Substitutions in a nanobody designed against a YwgA family protein

The target is a YwgA family protein from Bacillota.

Target sequence: MLPDHAKIMALLEDTEEVIGRKKLQKIVYIGKKLNLPFQEKYTFRMYGPYSEELTLRLEELCGLGLITECKETKAGYYQYRYELSEDGASFLEKFPLDWPAERAKPVLQSLNNQSARFLELVSTMLYFDHLPNEAVETRVAELKKSQNYRPEEFKEGWEYIESLQNQ

Starting nanobody, numbered sequentially rather than by an antibody scheme: EVQLVESGGRLVRTGGSLRLSCAASGDIFDILYMGWFRQAPGKEREVVAEILLSSGTTWHADFVKGRFTISRDNAKNTVYLQMNSLKPEDTAVYYCAALVRRSGGGAGLHWGQGTQVTVSS

Predicted starting complex, target first:
Amino acid sequence: MLPDHAKIMALLEDTEEVIGRKKLQKIVYIGKKLNLPFQEKYTFRMYGPYSEELTLRLEELCGLGLITECKETKAGYYQYRYELSEDGASFLEKFPLDWPAERAKPVLQSLNNQSARFLELVSTMLYFDHLPNEAVETRVAELKKSQNYRPEEFKEGWEYIESLQNQ
Amino acid sequence: EVQLVESGGRLVRTGGSLRLSCAASGDIFDILYMGWFRQAPGKEREVVAEILLSSGTTWHADFVKGRFTISRDNAKNTVYLQMNSLKPEDTAVYYCAALVRRSGGGAGLHWGQGTQVTVSS
């Protein structure tokens, strides 16, 4: 139980902050698909991969005072900022965690620097990664038709996935 | 100052049972989490069982499922580890950990000094 909380705290230590609930969901999903040892179970929802376990874990971490979730008002919407608290950093320092820190840090930092649109593309491509690349692109284009992903975006997606696998 | 004191560790035969206790005392506003960890000689410390005191949710490692049970007594700031069907592989120092909120508002992870459990063939 708490080892999985500590992994989310390690993610926030490496990224310093994550802006957006959906972005955090995608970072963890993509990390998991790239063999980072996240344990959260994902289901495919109308809008892509989602983990109720991650949502609950974030709520528990906030309730424990180990992370902060700051609600920010933007034009026409709310945005949530996630950060590791001082108590969370102290906890993580003292907690024995079996975690591939050297590989995880550059992967998580890279994912956090990407746009929500690009992470949605990459996460959806990885959901279908059991198929040949051409079939993946067809499935993603059909499923995410409203996003109007261009062929160049798919090429960028494949190159990005490959770059993270070589981390 | 917060202190955690484990007790109940001793020598038992294979198939035997033990109950470990961990009592928390000192500057405690509330306890948010308690857990049992163990460390065998030459091995890394590993989580055995955990409880979130706000919800009562418990978790047990696969290697102890069905044999060990974590429980609590909120009135005494105490958690227990009931250990049944003990195996020689369970031989280790058992540590208690607690996430404690102090009267001043900060929360921190605290460790006990450990209690030795030895399971003979």
């Amino acid at each position: 139980m708490l080892p999985d909380h500590a992994k989310i705290m390690a993610l926030l230590e490496d990224t310093e902050e994550v802006i957006g609930r959906k972005k955090l969901q995608k970072i963890v999903y993509i990390g998991k698909k790239l063999n980072l040892p996240f344990q959260e179970k994902y289901t495919f929802r109308m809008y892509g991969p989602y983990s109720e376990e991650l949502t609950l874990r974030l709520e528990e971490l906030c309730g424990l005072g180990l992370i902060t979730e700051c609600k920010e008002t933007k034009a026409g919407y709310y945005q949530y900022r996630y950060e590791l608290s001082e108590d969370g950093a102290s906890f993580l320092e003292k907690f024995p965690l079996d975690w591939p820190a050297e590989r995880a840090k550059p992967v998580l930092q890279s994912l956090n620097n990407q746009s929500a649109r690009f992470l949605e593309l990459v996460s959806t491509m990885l959901y279908f990664d059991h198929l040949p690349n051409e079939a993946v692109e067809t499935r993603v284009a059909e499923l995410k038709k409203s996003q109007n992903y261009r062929p160049e975006e798919f090429k960028e997606g494949w190159e990005y996935i490959e770059s993270l696998q070589n981390q | 100052e917060v202190q955690l004191v484990e007790s109940g560790g001793r020598l038992v035969r294979t198939g035997g049972s033990l109950r470990l206790s961990c009592a928390a005392s000192g500057d405690i506003f509330d306890i948010l989490y308690m857990g049992w960890f163990r460390q065998a000689p030459g091995k890394e410390r590993e989580v055995v069982a955990e409880i979130l005191l706000s919800s009562g949710t418990t978790w047990h490692a696969d290697f102890v499922k069905g044999r060990f049970t974590i429980s609590r007594d909120n009135a005494k700031n105490t958690v227990y580890l009931q250990m049944n069907s003990l195996k020689p592989e369970d031989t280790a120092v058992y540590y208690c950990a607690a996430l404690v909120r102090r009267s001043g508002g900060g929360a921190g992870l605290h460790w006990g000094q450990g209690t030795q459990v030895t399971v003979s063939s």

All structures and outcomes here reflect a computational view of the interface, and none has been measured in a lab.

The first variant carries A107V in the binder's CDR3 and is expected to enhance affinity greatly. The backbone of A107 hydrogen-bonds to target D87. Valine keeps that bond and also rests against D87, while binder F37 loses contact with target P96. The small branched side chain probably fills space that alanine leaves open without displacing the backbone. This becomes the best design so far.

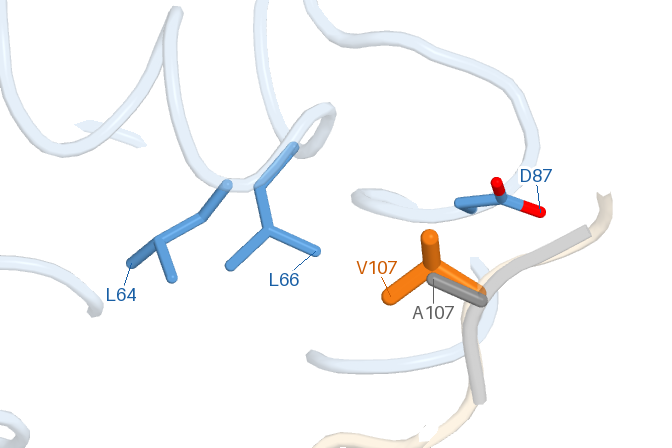
A107V beside target L64, L66 and D87, with the old side chain in gray, the new one in orange and target residues in blue. Each close-up shows one of several predicted models, with close polar atoms joined by dashes; a bond that most other predictions lack is treated as absent in the text.

Y33F in CDR1, together with R101K in CDR3, gives a large predicted loss. Phenylalanine touches target L2 as tyrosine does, while lysine gives up the arginine's glancing contact with target G63. Nearby, binder E50 loses its hydrogen bond to the backbone of target M1, and binder L52 also parts from M1. A looser hold on the target's N-terminus may be the cause, but this variant cannot separate the substitutions. Neither is kept.

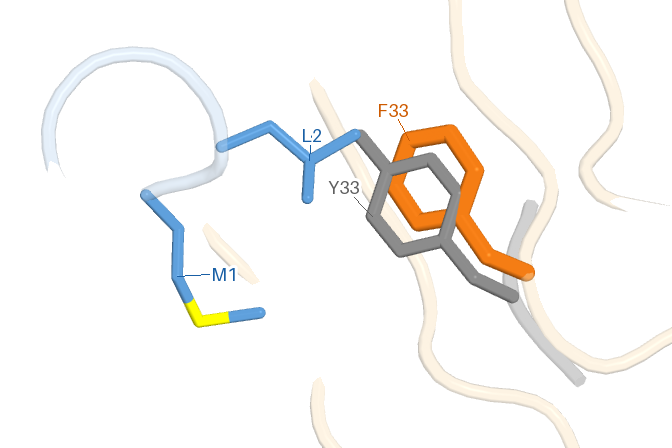
Y33F with target M1 and L2.

With I31T in CDR1 and G106S in CDR3, the nanobody is expected to be a stronger binder. Position 31 has no lasting target contact before or after, and serine only grazes target D87, as glycine does. Binder W111, in the framework, gains contact with target F95. The benefit may be indirect and cannot be assigned to either substitution. Both are carried forward.

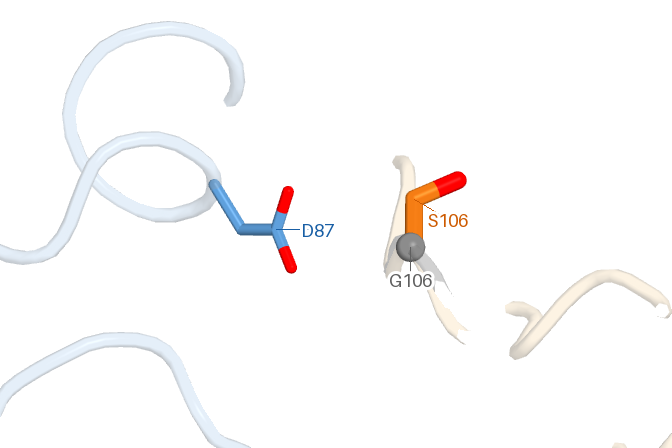
G106S next to target D87.

L109W in CDR3 is expected to reduce affinity sharply. Leucine lies against target F91, K94 and F95, where aromatic rings and the hydrocarbon stretch of a lysine offer a nonpolar surface. With tryptophan, the nanobody cannot be placed reliably on the target. The double ring is plausibly too bulky for this site, and leucine stays.

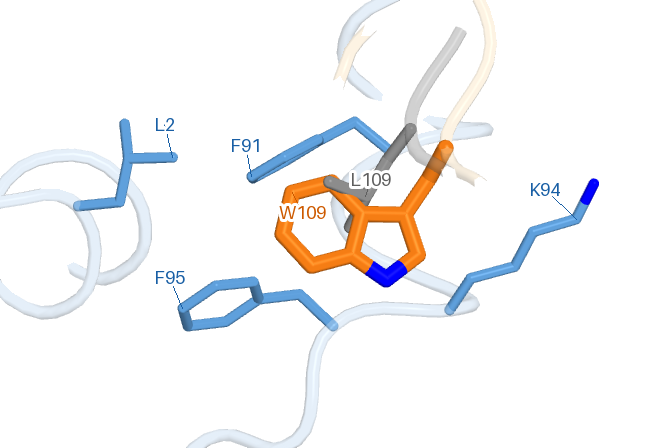
L109W among target L2, F91, K94 and F95.

The next variant combines Y33S in CDR1 with L99V and S106M in CDR3, and it underperforms badly in silico. In the best design so far, Y33 meets target L2, L99 sits against target L64, L66 and F91, and S106 skims target D87. The variant has no dependable binding geometry. Shrinking Y33 and L99 together may remove too much nonpolar surface, though the methionine could also contribute. All three are dropped.

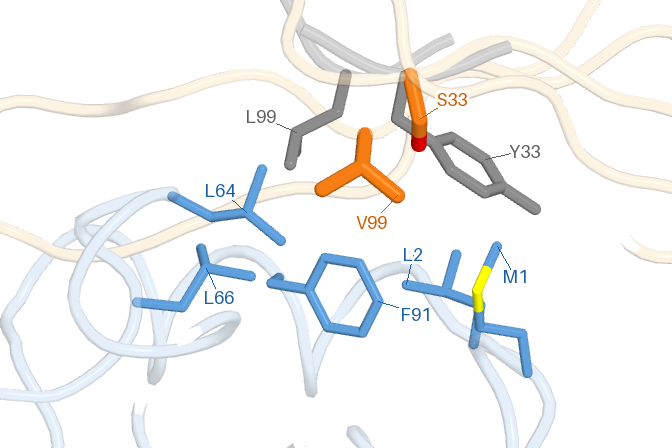
L99V and Y33S overlaid on the earlier design's pose, with target M1, L2, L64, L66 and F91.

Pairing D30S in CDR1 with G104S in CDR3 leaves predicted affinity about the same. Neither position engages the target steadily, with the old residue or the new. Elsewhere, binder R102 comes near target K94, another positive charge, and binder W111 loses contact with target F95, with no evident net effect. The best design so far is unchanged.

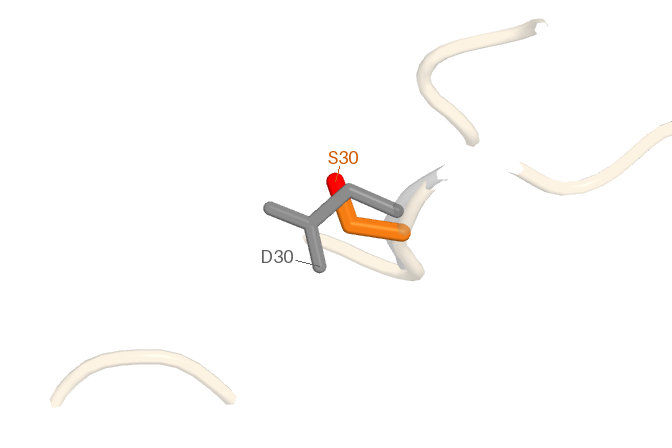
D30S, with no target residue near enough to draw.

T57R in CDR2 brings a predicted gain. Threonine makes no consistent target contact, whereas arginine reaches target M1 and L56 and forms a salt bridge with target E60. Its long stem can lie along nonpolar side chains while its charged tip pairs with the acid. That apparently outweighs the contact lost between binder L99 and target L66, and the substitution is kept.

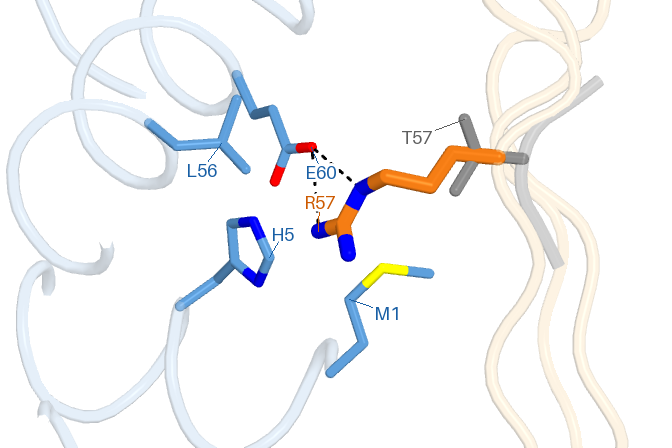
T57R with target M1, H5, L56 and E60.

Made alone, Y33F in CDR1 is expected to give a much weaker binder. Both rings touch target L2, so the contacts do not explain the drop. The only chemical difference is the tyrosine hydroxyl, which may support the polar surroundings of the target's N-terminus. The result also suggests that Y33F could account for the earlier loss alongside R101K. Tyrosine is retained.

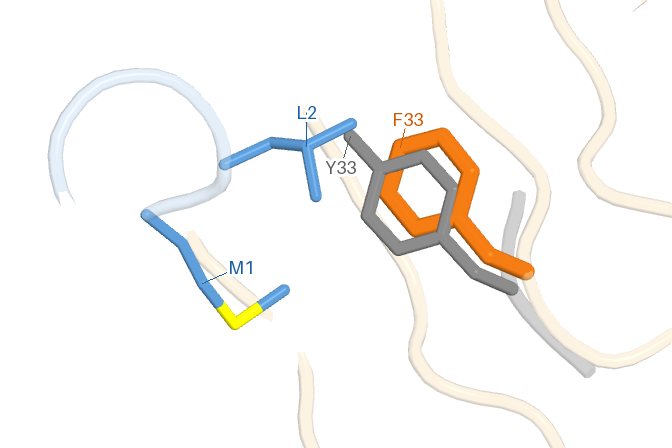
Y33F beside target M1 and L2.

E50L in CDR2 produces a large predicted loss. Glutamate hydrogen-bonds to the backbone of target M1 and L2 and nestles against both residues. A leucine side chain cannot make these bonds, and the nanobody is modelled in a different orientation, with L50 against target E60 and L64. The acid therefore seems to fix the binder's position on the target's N-terminus. The variant is set aside.

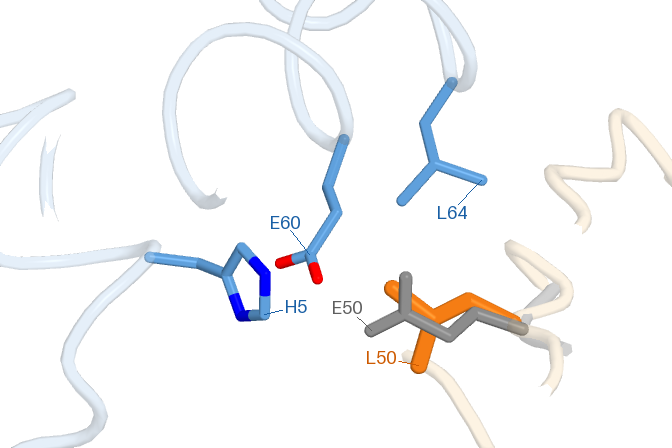
E50L with target H5, E60 and L64, the old binder overlaid on the new pose.

E50I and R57K in CDR2, plus G105Y in CDR3, are expected to reduce affinity severely. They replace the acid bonded to the backbone of target M1 and L2, the arginine paired with target E60, and a glycine that brushes target D87. No trustworthy arrangement of the complex emerges. Losing the acid is a likely cause given E50L, but the other substitutions may add to the damage. None is kept.

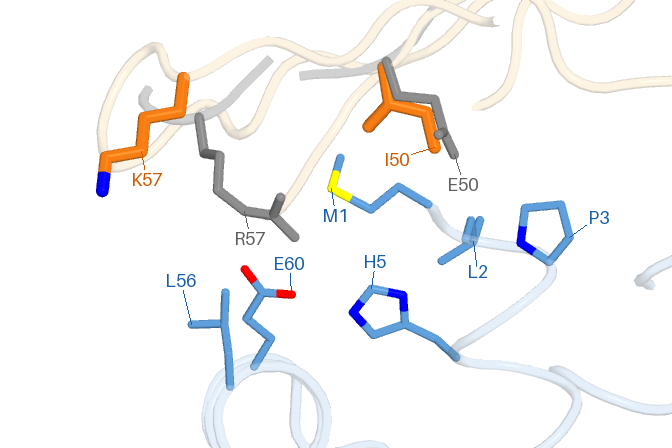
R57K and E50I overlaid on the earlier design's pose, with target M1, L2, P3, H5, L56 and E60.

The CDR3 variant V107L underperforms by a wide margin in silico. Leucine still touches target D87, but the backbone hydrogen bond to that residue disappears, as does the bond from binder W111 to the backbone of target K94. Binder R57 also approaches the target's own R57, a like charge. The longer side chain may push CDR3 out of its hydrogen-bonding position. Valine stays.

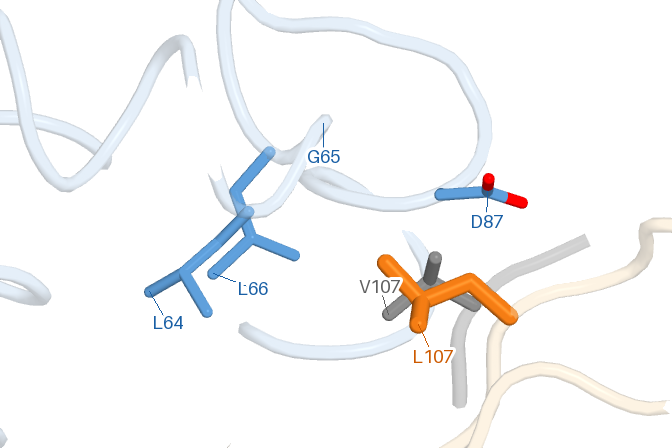
V107L near target L64, G65, L66 and D87.

E50D and T58I in CDR2, combined with R102G in CDR3, outperform the best design so far in silico. The shorter aspartate preserves the hydrogen bonds to the backbone of target M1 and L2, although it now fits closely against M1 only. Binder F37 picks up contact with target L2, and binder V107 stops leaning on target D87 while keeping its hydrogen bond. Positions 58 and 102 have no stable target contact in either design. The source of the gain is unresolved, and all three substitutions go forward.

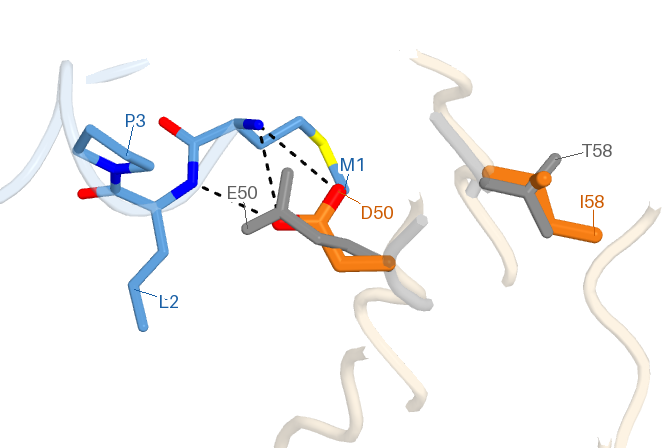
E50D and T58I with target M1, L2 and P3.

L109I in CDR3 makes little difference to expected affinity. Isoleucine holds on to target F91 and K94 but lets go of F95. Binder V107 settles back against target D87, and binder F37 leaves target L2. An aliphatic side chain of the same size appears to serve about equally well, and the design keeps leucine.

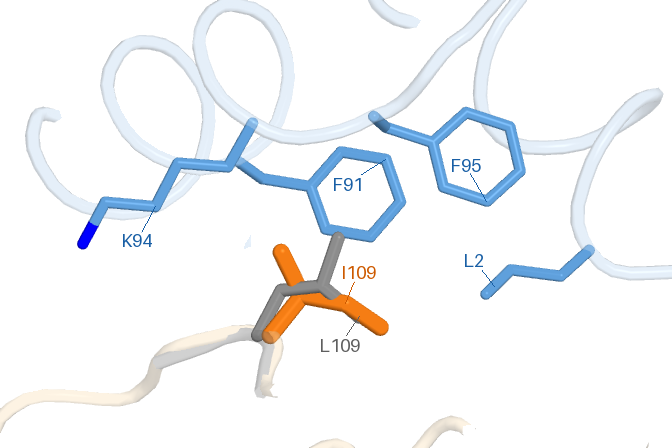
L109I among target L2, F91, K94 and F95.

D30S on its own is predicted to be neutral. This CDR1 position has no persistent target contact as either aspartate or serine, so its charge probably matters little to the interface. The substitution is not adopted.

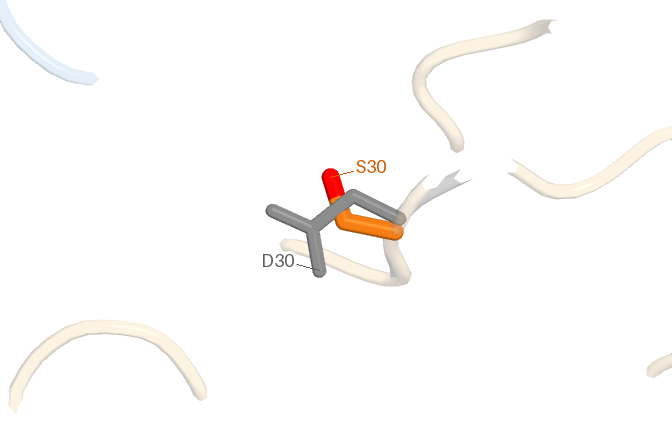
D30S in close-up, with no target residue in drawing range.

A variant with R57I in CDR2 and V107L in CDR3 is expected to be a far weaker binder. Isoleucine still touches target M1 and removes the positive charge near target R57, but it forfeits the contact with target L56 and the salt bridge to target E60. L107 meets target L66 and D87, again without the backbone hydrogen bond. Earlier single substitutions suggest that both changes cost something, and both are discarded.

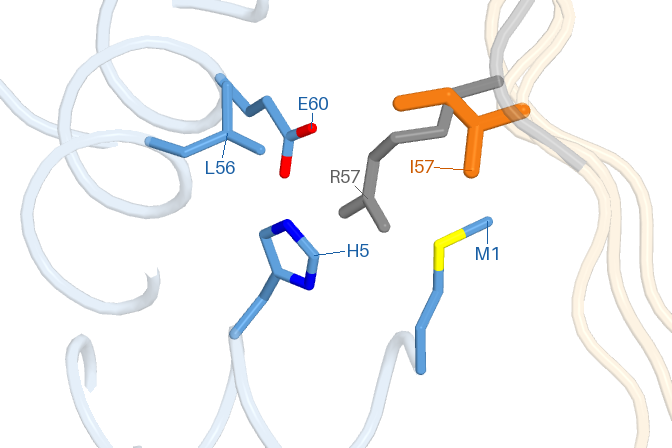
R57I with target M1, H5, L56 and E60.

For L109Y in CDR3, the outcome is a predicted loss. Tyrosine keeps target F91 and F95 and trades target K94 for L2. Binder V107 regains close contact with target D87, but binder F37 loses target L2 and binder W111 loses target F95. The ring may crowd its framework neighbours off the nonpolar patch, which would fit the larger loss with tryptophan. Leucine remains.

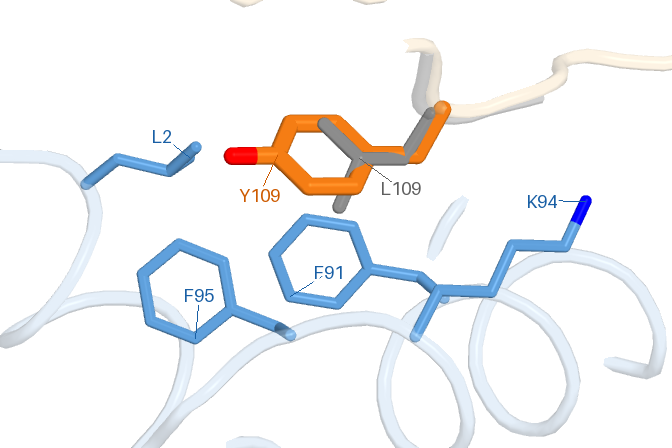
L109Y among target L2, F91, K94 and F95.

L99F, also in CDR3, is expected to reduce affinity. Phenylalanine retains the leucine's contacts with target L64 and F91 and adds target L66. However, binder F37 separates from target L2, binder R45 separates from target P96, and binder V107 presses against target D87 without its backbone hydrogen bond. The larger ring seems to gain local contact at the expense of the surrounding fit, and it is not kept.

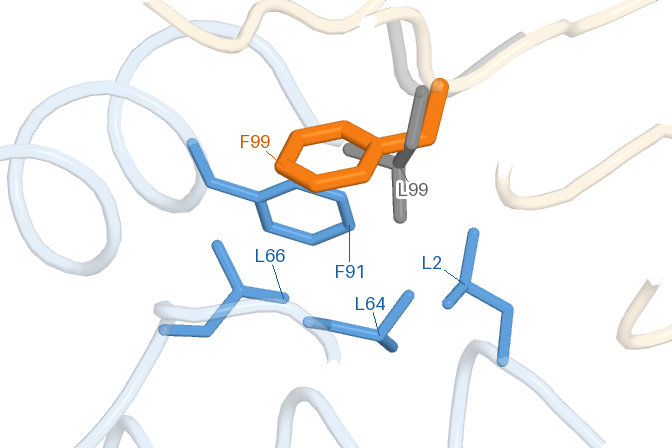
L99F with target L2, L64, L66 and F91.

G102R and V107T, both in CDR3, perform on a par with the best design so far in silico. The restored arginine, like glycine, finds no regular partner on the target. Threonine, close to valine in shape, keeps the backbone hydrogen bond to target D87, touches target L66 and hydrogen-bonds to the backbone of target L64. The new bond may only repay the cost of taking a hydroxyl out of water, or the substitutions may offset each other. Neither is adopted.

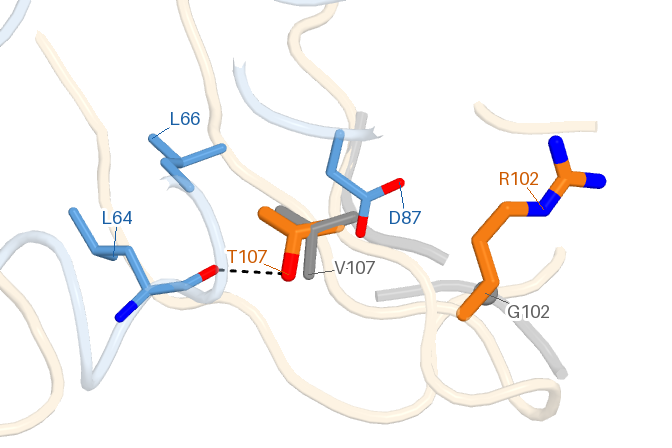
V107T and G102R with target L64, L66 and D87.

The best design overall carries I31T, E50D, T57R, T58I, R102G, G106S and A107V. Its interface is modelled with confidence, and it is expected to be a far stronger binder than the starting nanobody.

Final sequence: EVQLVESGGRLVRTGGSLRLSCAASGDIFDTLYMGWFRQAPGKEREVVADILLSSGRIWHADFVKGRFTISRDNAKNTVYLQMNSLKPEDTAVYYCAALVRGSGGSVGLHWGQGTQVTVSS

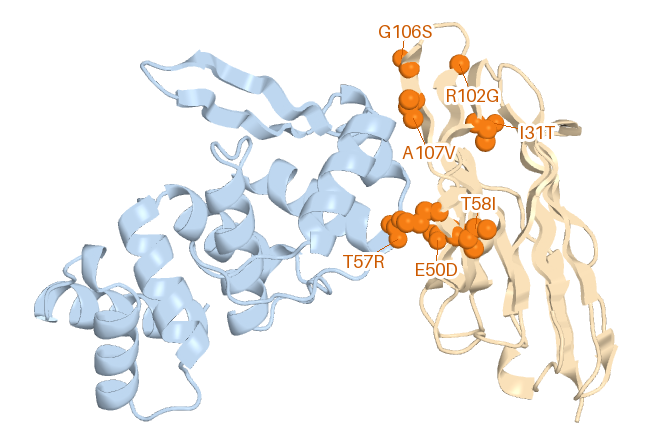
The whole final complex, with the target in pale blue, the binder in pale orange and side chains that differ from the start as orange spheres.

The predictions favor a binder that grips this target's N-terminus with an acid at position 50, either aspartate or glutamate, bonded to the backbone of target M1 and L2. Binder Y33, F37, V47, L52 and W59 surround target M1 to P3, and position 33 needs its tyrosine hydroxyl. Arginine is favored at binder position 57, where it spans target M1 and L56 and pairs with target E60.

Across target L64, F91, K94 and F95, the predictions favor medium aliphatic side chains: leucine at binder position 99, and leucine or isoleucine at 109. Binder W111 flanks them, covering target F95 and P96 and bonding to the backbone of target K94. Position 107 does best with a small branched residue, valine or possibly threonine, that preserves the backbone bond to target D87.

The changes to avoid, by these predictions, are nonpolar residues at 50, phenylalanine at 33, aromatic rings at 99 or 109, and leucine at 107. Added bulk tends to fare poorly when it costs neighbouring contacts or backbone hydrogen bonds.